Engineer: The target is the peptide methionine sulfoxide reductase MsrA from Methanothermobacter thermautotrophicus: MMCLSRYEKATFGAGCFWGVEDAFRKVDGVVSTRVGYMGGHLENPTYEDVCTGLTGHAEVVEVTFDPDVVGYSDLLDVFWSIHDPTTLNRQGPDVGEQYRSVIFYHSDEQRRAAIESRRRLEESGRFRDRIVTAIEPAGTFYEAEEYHQQYLEKNPRRRCYLMRLLSTR

The starting minibinder is: MRRELRRYLRQVDRMERELLQIYRRQVYGGVPTRDAFAAIFDLFGGGLMAANADLDLDSPDQFRRFFNRQRARLRRIRRKIRELLA

Computed backbone of the complex, before any changes:
């Protein structure tokens, strides 16, 4: 309980953050998650501000993890498994820059791992179209409204619909 | 950064023009209030609808207030972008 300084952060955008958060919370070694906004120019945005697609923010999940239990590369594998990384500024039915595929790195090590992971995915031929995932330095994380945090745990009836969308190859 | 911000300014201006056209069609053009709401939701994407699930989509008064909120939001975003470009 007193060893909190060993934890690391990883930040991902992969479409609607409700399902993305739910997926990462199921990973052993993930200690906590928060949903929010990152990468844009508007300070302290509301959910409705971000919905305009004019703020430059992505919907993101900030994942706090224990690197002794789960590696950043393992989190990247989860990231690639839960969304379509070939659709620029959209994720399935969700259209707009806020739904873009993006990795916000917190260190040079994470940057290098993200680039290598994307390269391997491109070489694998798993996707027919080009991988468009952005790899950017992490900026200020703006926490989304409490209503959005752990949304699918709070609203389990909606889990099946969103999980089908996230399961798309 | 300055090139991206100028692009966002053009998008804000376009979206405000479309927002005003939707308003005029509802007020002057006989477009049903429910259809005018749907047009604004399509303009801003699906997340705005979820955030406003409690609205009465047949109420012209609620439509007018909703339109005013979105117009004010666009103006606030434009102001911030202009500050960053100054």

How does it sit?

Analyst: All structures and effects here come from comparing computed interfaces, not from measurement. Binder helix 1 lies against target His41, Leu54 and Glu97, with Tyr8 hydrogen-bonding to Glu97. A binder loop meets target Tyr47, Glu48 and Thr52. From helix 3, Arg73 forms salt bridges with target Glu48 and Asp49, and Arg76 with Asp49.

Engineer: What do Glu18Gln and Leu20Glu in helix 1 do, with Gly47His in the loop?

Analyst: The design outperforms the start in silico and becomes the reference. Binder Gly47 only grazes the target, whereas histidine reaches target Cys16 and hydrogen-bonds to Asp94. That may explain the gain, since positions 18 and 20 make no lasting contact, but no change is isolated.

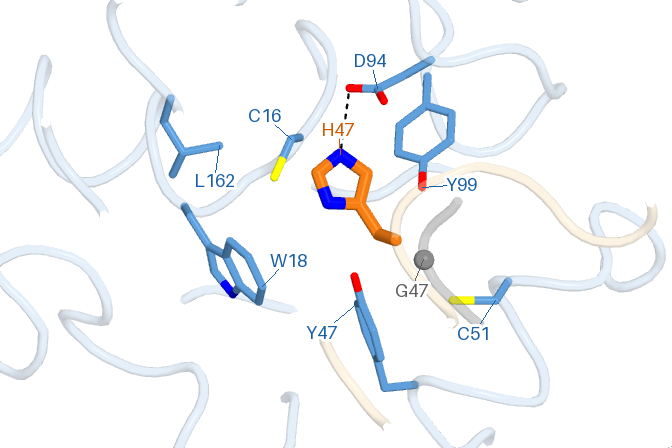
Gly47His near target Cys16 and Asp94, with the old side chain gray, the new one orange and target residues blue. Throughout, dashed lines are the polar contacts of just the one model drawn; the text goes by what most predictions agree on, which may be fewer bonds.

Engineer: And Tyr8Phe in helix 1, Phe44Asp in the loop and Arg76Tyr in helix 3?

Analyst: Predicted affinity falls sharply, and the binder cannot be placed reliably. The changes remove the hydroxyl that bonds to target Glu97, a ring against Thr52 and the charge paired with Asp49. Any of these could matter.

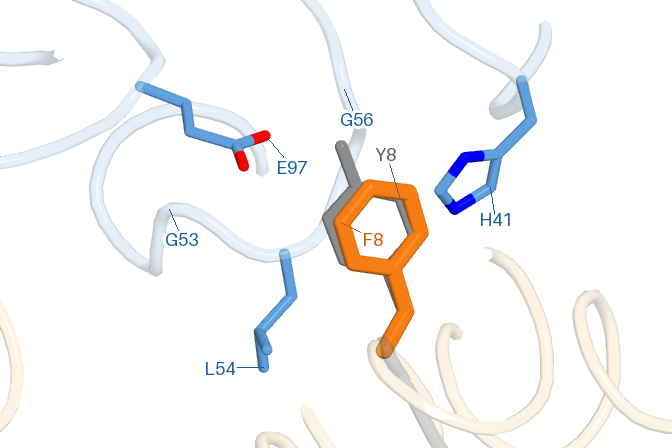
Tyr8Phe, laid onto the earlier pose, near target His41, Leu54 and Glu97.

Engineer: What about Gln11Arg and Val12Ala, both in helix 1?

Analyst: The pair is predicted to be advantageous and is carried into the new reference. Both positions still touch target Leu54, and the long arginine adds a hydrogen bond to the target's Gly53 backbone. Helix 3 gains contacts with target His41, Asp49 and Thr52, perhaps because the smaller alanine lets the binder settle closer.

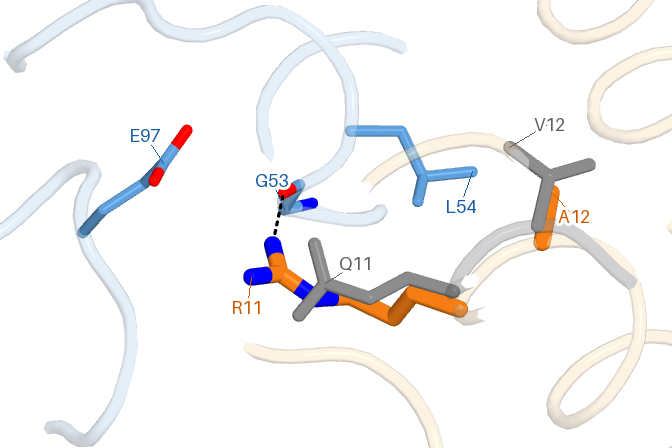
Gln11Arg and Val12Ala beside target Gly53 and Leu54.

Engineer: How does Ala50Leu in the loop fare, with Gln70Leu and Leu74Tyr in helix 3?

Analyst: This design is predicted to bind far more weakly. Binder Leu50 stays against target Trp18 but trades a backbone bond to Tyr147 for one to Arg158. Leu70 has no regular partner, and Tyr74 bonds to the target's Thr52 backbone. Binder Ala12 and Met15 lose target Leu54, suggesting that the added bulk displaces helix 1.

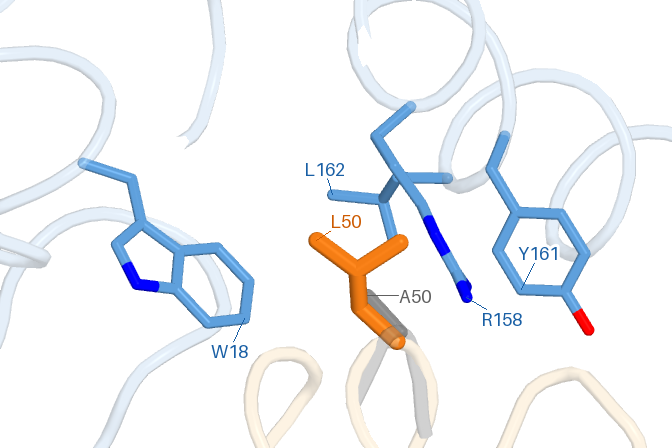
Ala50Leu near target Trp18, Arg158 and Tyr161, with the old binder laid onto the new pose.

Engineer: Suppose we take Arg6Glu, Ala38Leu and Leu84Met, one in each helix?

Analyst: They are predicted to be tolerated, leaving the reference in place. Binder positions 6 and 38 stay off the target, and methionine, also hydrophobic, keeps leucine's contact with target His41.

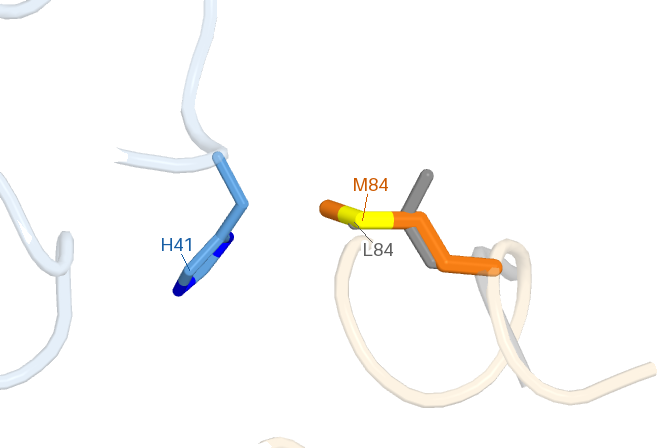
Leu84Met beside target His41.

Engineer: What happens with the loop changes Asn52His and Leu57Phe?

Analyst: Predicted affinity falls. Histidine keeps asparagine's hydrogen bond to target Glu48 and also leans against it, while binder position 57 remains unengaged. The contacts don't explain the loss.

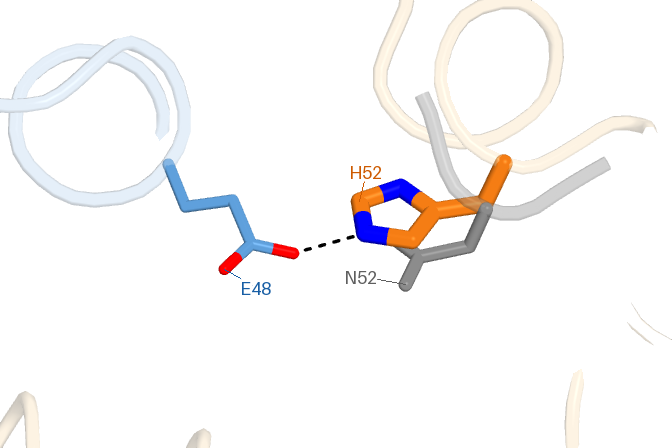
Asn52His beside target Glu48.

Engineer: And Asn52His with Gly46Pro, also in the loop?

Analyst: That underperforms the reference in silico. Binder His52 again bonds to target Glu48. Pro46 touches target Arg169, but glycine's backbone bond to Tyr99 disappears, as do those from binder residues 45 and 47. Proline's rigid ring may distort the loop, though Asn52His could share the blame.

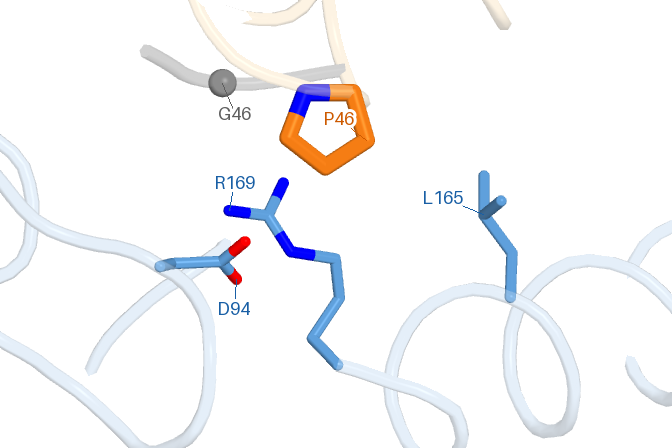
Gly46Pro near target Asp94, Leu165 and Arg169, with the old binder laid onto the new pose.

Engineer: What of Met1Ser at the N-terminus and Val31Glu in a loop?

Analyst: Predicted affinity holds about level. Neither position engages the target before or after, which probably leaves room for polar side chains.

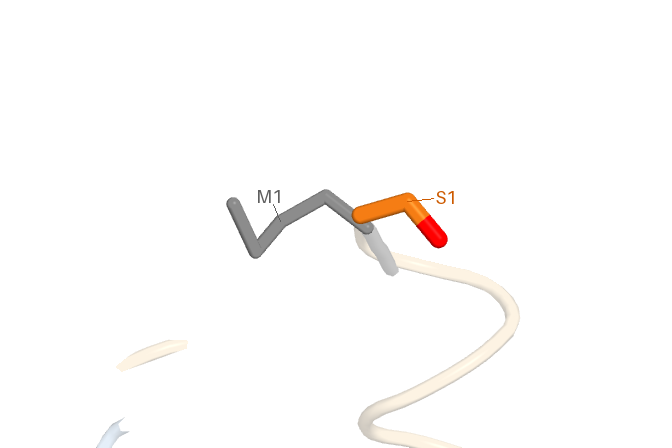
Met1Ser, with no target residue close enough to draw.

Engineer: How about Arg73Lys, Ile81Pro and Leu84Ile, all in helix 3?

Analyst: They are predicted to be severely damaging, and no dependable binding position emerges. Lysine keeps the charge but may not bridge target Glu48 and Asp49 as arginine's broad tip does. Proline may break the helix where binder residues 81 and 84 meet target His41.

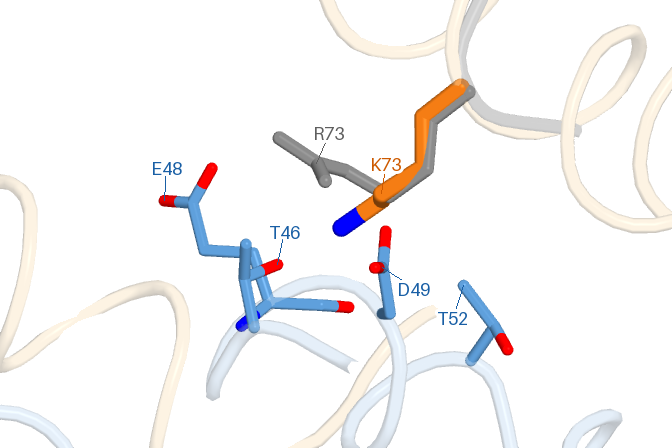
Arg73Lys, laid onto the earlier pose, near target Glu48, Asp49 and Thr52.

Engineer: What comes of Tyr8Asn in helix 1, with Gly46Met and His47Phe in the loop?

Analyst: The design is predicted to bind more weakly. Binder Asn8 still bonds to target Glu97 but loses His41, and Met46 gives up the backbone bond to Tyr99. Phe47 touches more of the target around Cys16 and Trp18 than histidine does, yet lacks its backbone bond to Tyr47. The wider contact apparently cannot offset the losses.

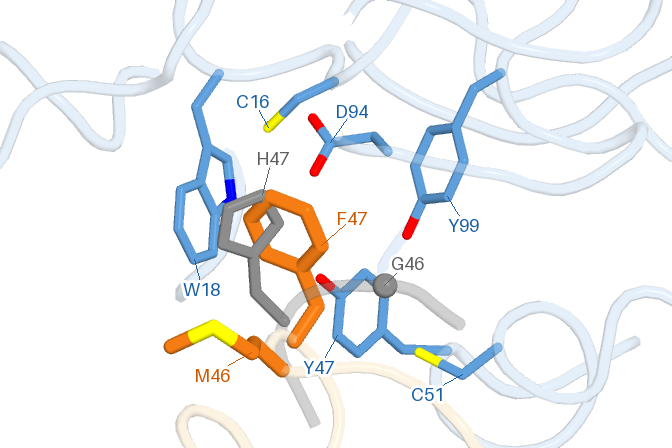
His47Phe and Gly46Met near target Cys16, Trp18, Tyr47 and Tyr99.

Engineer: And Tyr8Ser, Gly46Ile and Arg73Tyr, spanning helix 1, the loop and helix 3?

Analyst: Predicted affinity drops steeply, with the binder's placement uncertain. Serine is probably too short for target His41 and Glu97, isoleucine restricts a flexible backbone, and tyrosine cannot form salt bridges with target Glu48 and Asp49. Their shares can't be separated.

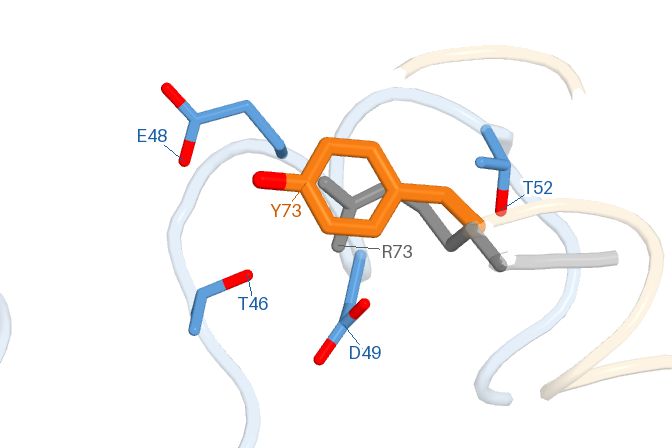
Arg73Tyr near target Glu48, Asp49 and Thr52.

Engineer: What about Glu4Arg in helix 1 and Met49Leu in the loop?

Analyst: The pair is predicted to be tolerated, with no gain. Neither old nor new side chains hold onto the target, which may be why even a charge reversal passes.

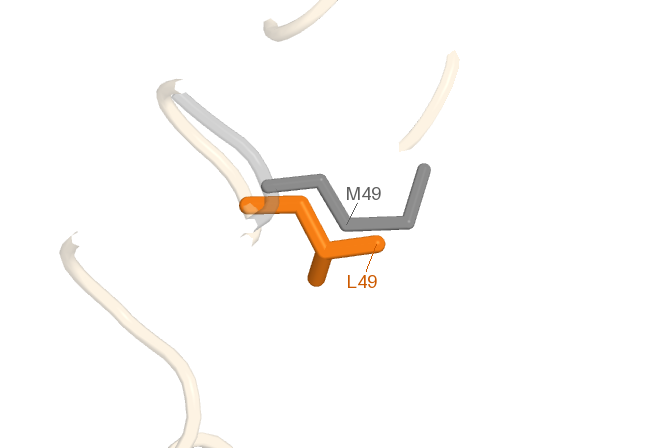
Met49Leu, with no target residue within drawing range.

Engineer: How does Thr33Val in helix 2 do, with His47Gly and Ala53Leu in the loop?

Analyst: It roughly matches the reference in silico. Binder Val33 stays clear and Leu53 just brushes target Arg158. Gly47 loses target Cys16 and Trp18 but keeps the backbone bond to Tyr47. Histidine thus seems dispensable here, which cautions against crediting it alone for the earlier gain.

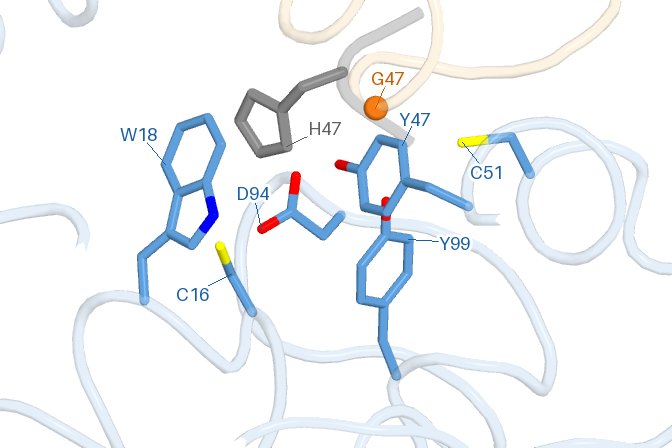
His47Gly near target Cys16, Trp18 and Tyr47.

Engineer: And Leu48Met in the loop with Arg76Ile in helix 3?

Analyst: These are predicted to be damaging. Methionine keeps the contact with target Glu48, but uncharged isoleucine forfeits the salt bridge to Asp49. Binder residues 45 to 47 also lose their backbone bonds, so either loss could be responsible.

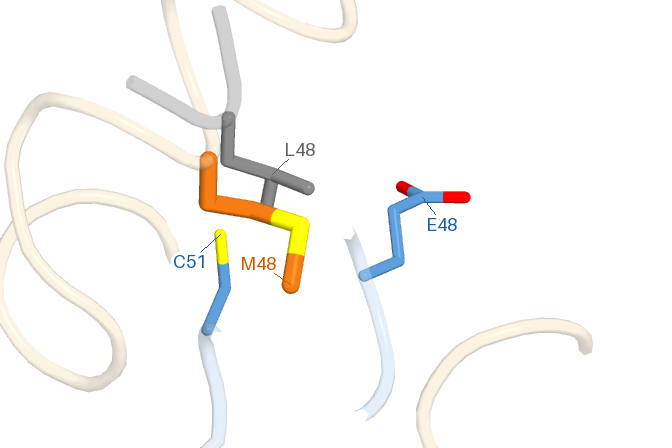
Leu48Met beside target Glu48 and Cys51.

Engineer: What if His47Gly and Leu48Pro in the loop join Leu84Ala in helix 3?

Analyst: The combination underperforms in silico. Binder Gly47 and Pro48 only skim the target, the loop's backbone bonds to target Cys51, Tyr47 and Tyr99 vanish, and Ala84 falls short of His41. Since His47Gly is tolerated in another design, proline and alanine are the likelier causes.

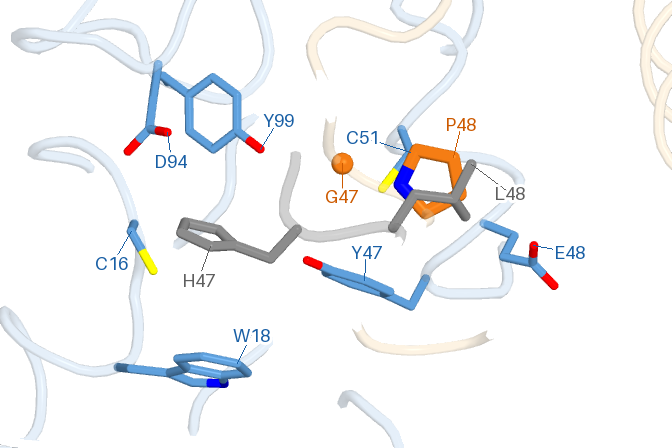
His47Gly and Leu48Pro near target Tyr47, Glu48, Cys51 and Tyr99.

Engineer: What about Arg11Leu in helix 1 and Gln70Arg in helix 3?

Analyst: Predicted affinity falls a long way. Binder Arg70 forms a salt bridge with target Glu48, which glutamine only grazes. Leu11 still touches target Leu54, but its side chain cannot hydrogen-bond to Gly53. Binder Ala12 also loses target Leu54, and Arg73 loses Thr52, so the new bridge seems poor compensation.

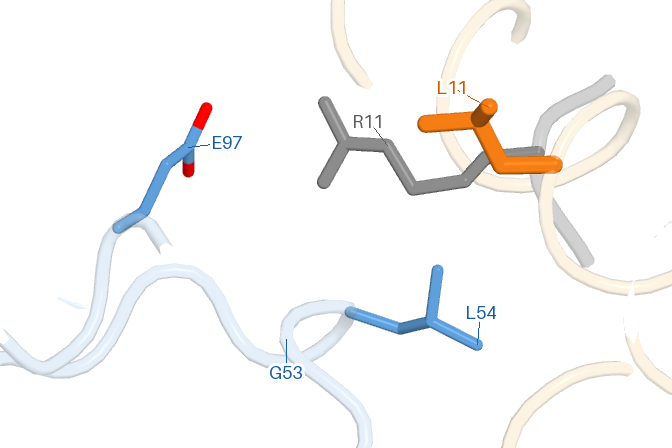
Arg11Leu beside target Gly53 and Leu54.

Engineer: Which design comes out best overall?

Analyst: The reference carrying Gln11Arg, Val12Ala, Glu18Gln, Leu20Glu and Gly47His. It is predicted to bind far more tightly than the start, with a confidently modelled interface: MRRELRRYLRRADRMERQLEQIYRRQVYGGVPTRDAFAAIFDLFGGHLMAANADLDLDSPDQFRRFFNRQRARLRRIRRKIRELLA

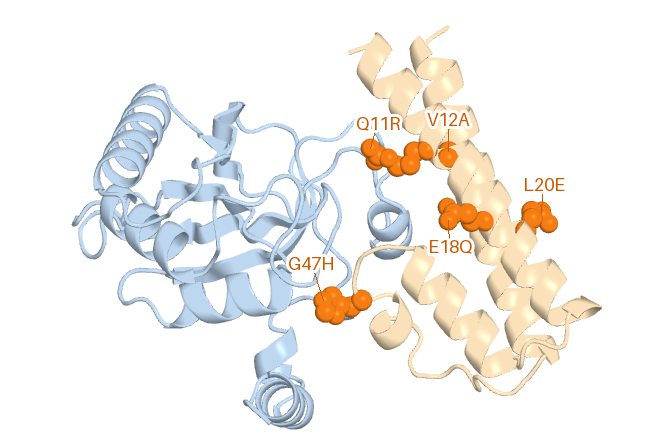
The final complex, with the target pale blue, the binder pale orange and side chains that differ from the start as orange spheres.

Engineer: What does this target want from a binder?

Analyst: With the caveat that the changes come in groups, the predictions favor hydrophobic cover for target Leu54, Thr52 and His41, supplied by binder Ala12, Met15, Phe44, Leu74, Ile77, Ile81 and Leu84. They favor Tyr8, whose ring and hydroxyl reach target His41 and Glu97, and Arg11 bonding to the target's Gly53 backbone. Target Glu48 and Asp49 suit arginines at binder positions 73 and 76, with asparagine at 52.

In the binder loop, glycines at 45 and 46 and the backbone bonds to target Cys51, Tyr99 and Tyr47 appear more important than the side chain at 47. The predictions argue against prolines at binder positions 46, 48 and 81, added bulk at 50 and 74 together, and new contacts gained at the expense of those around target Leu54.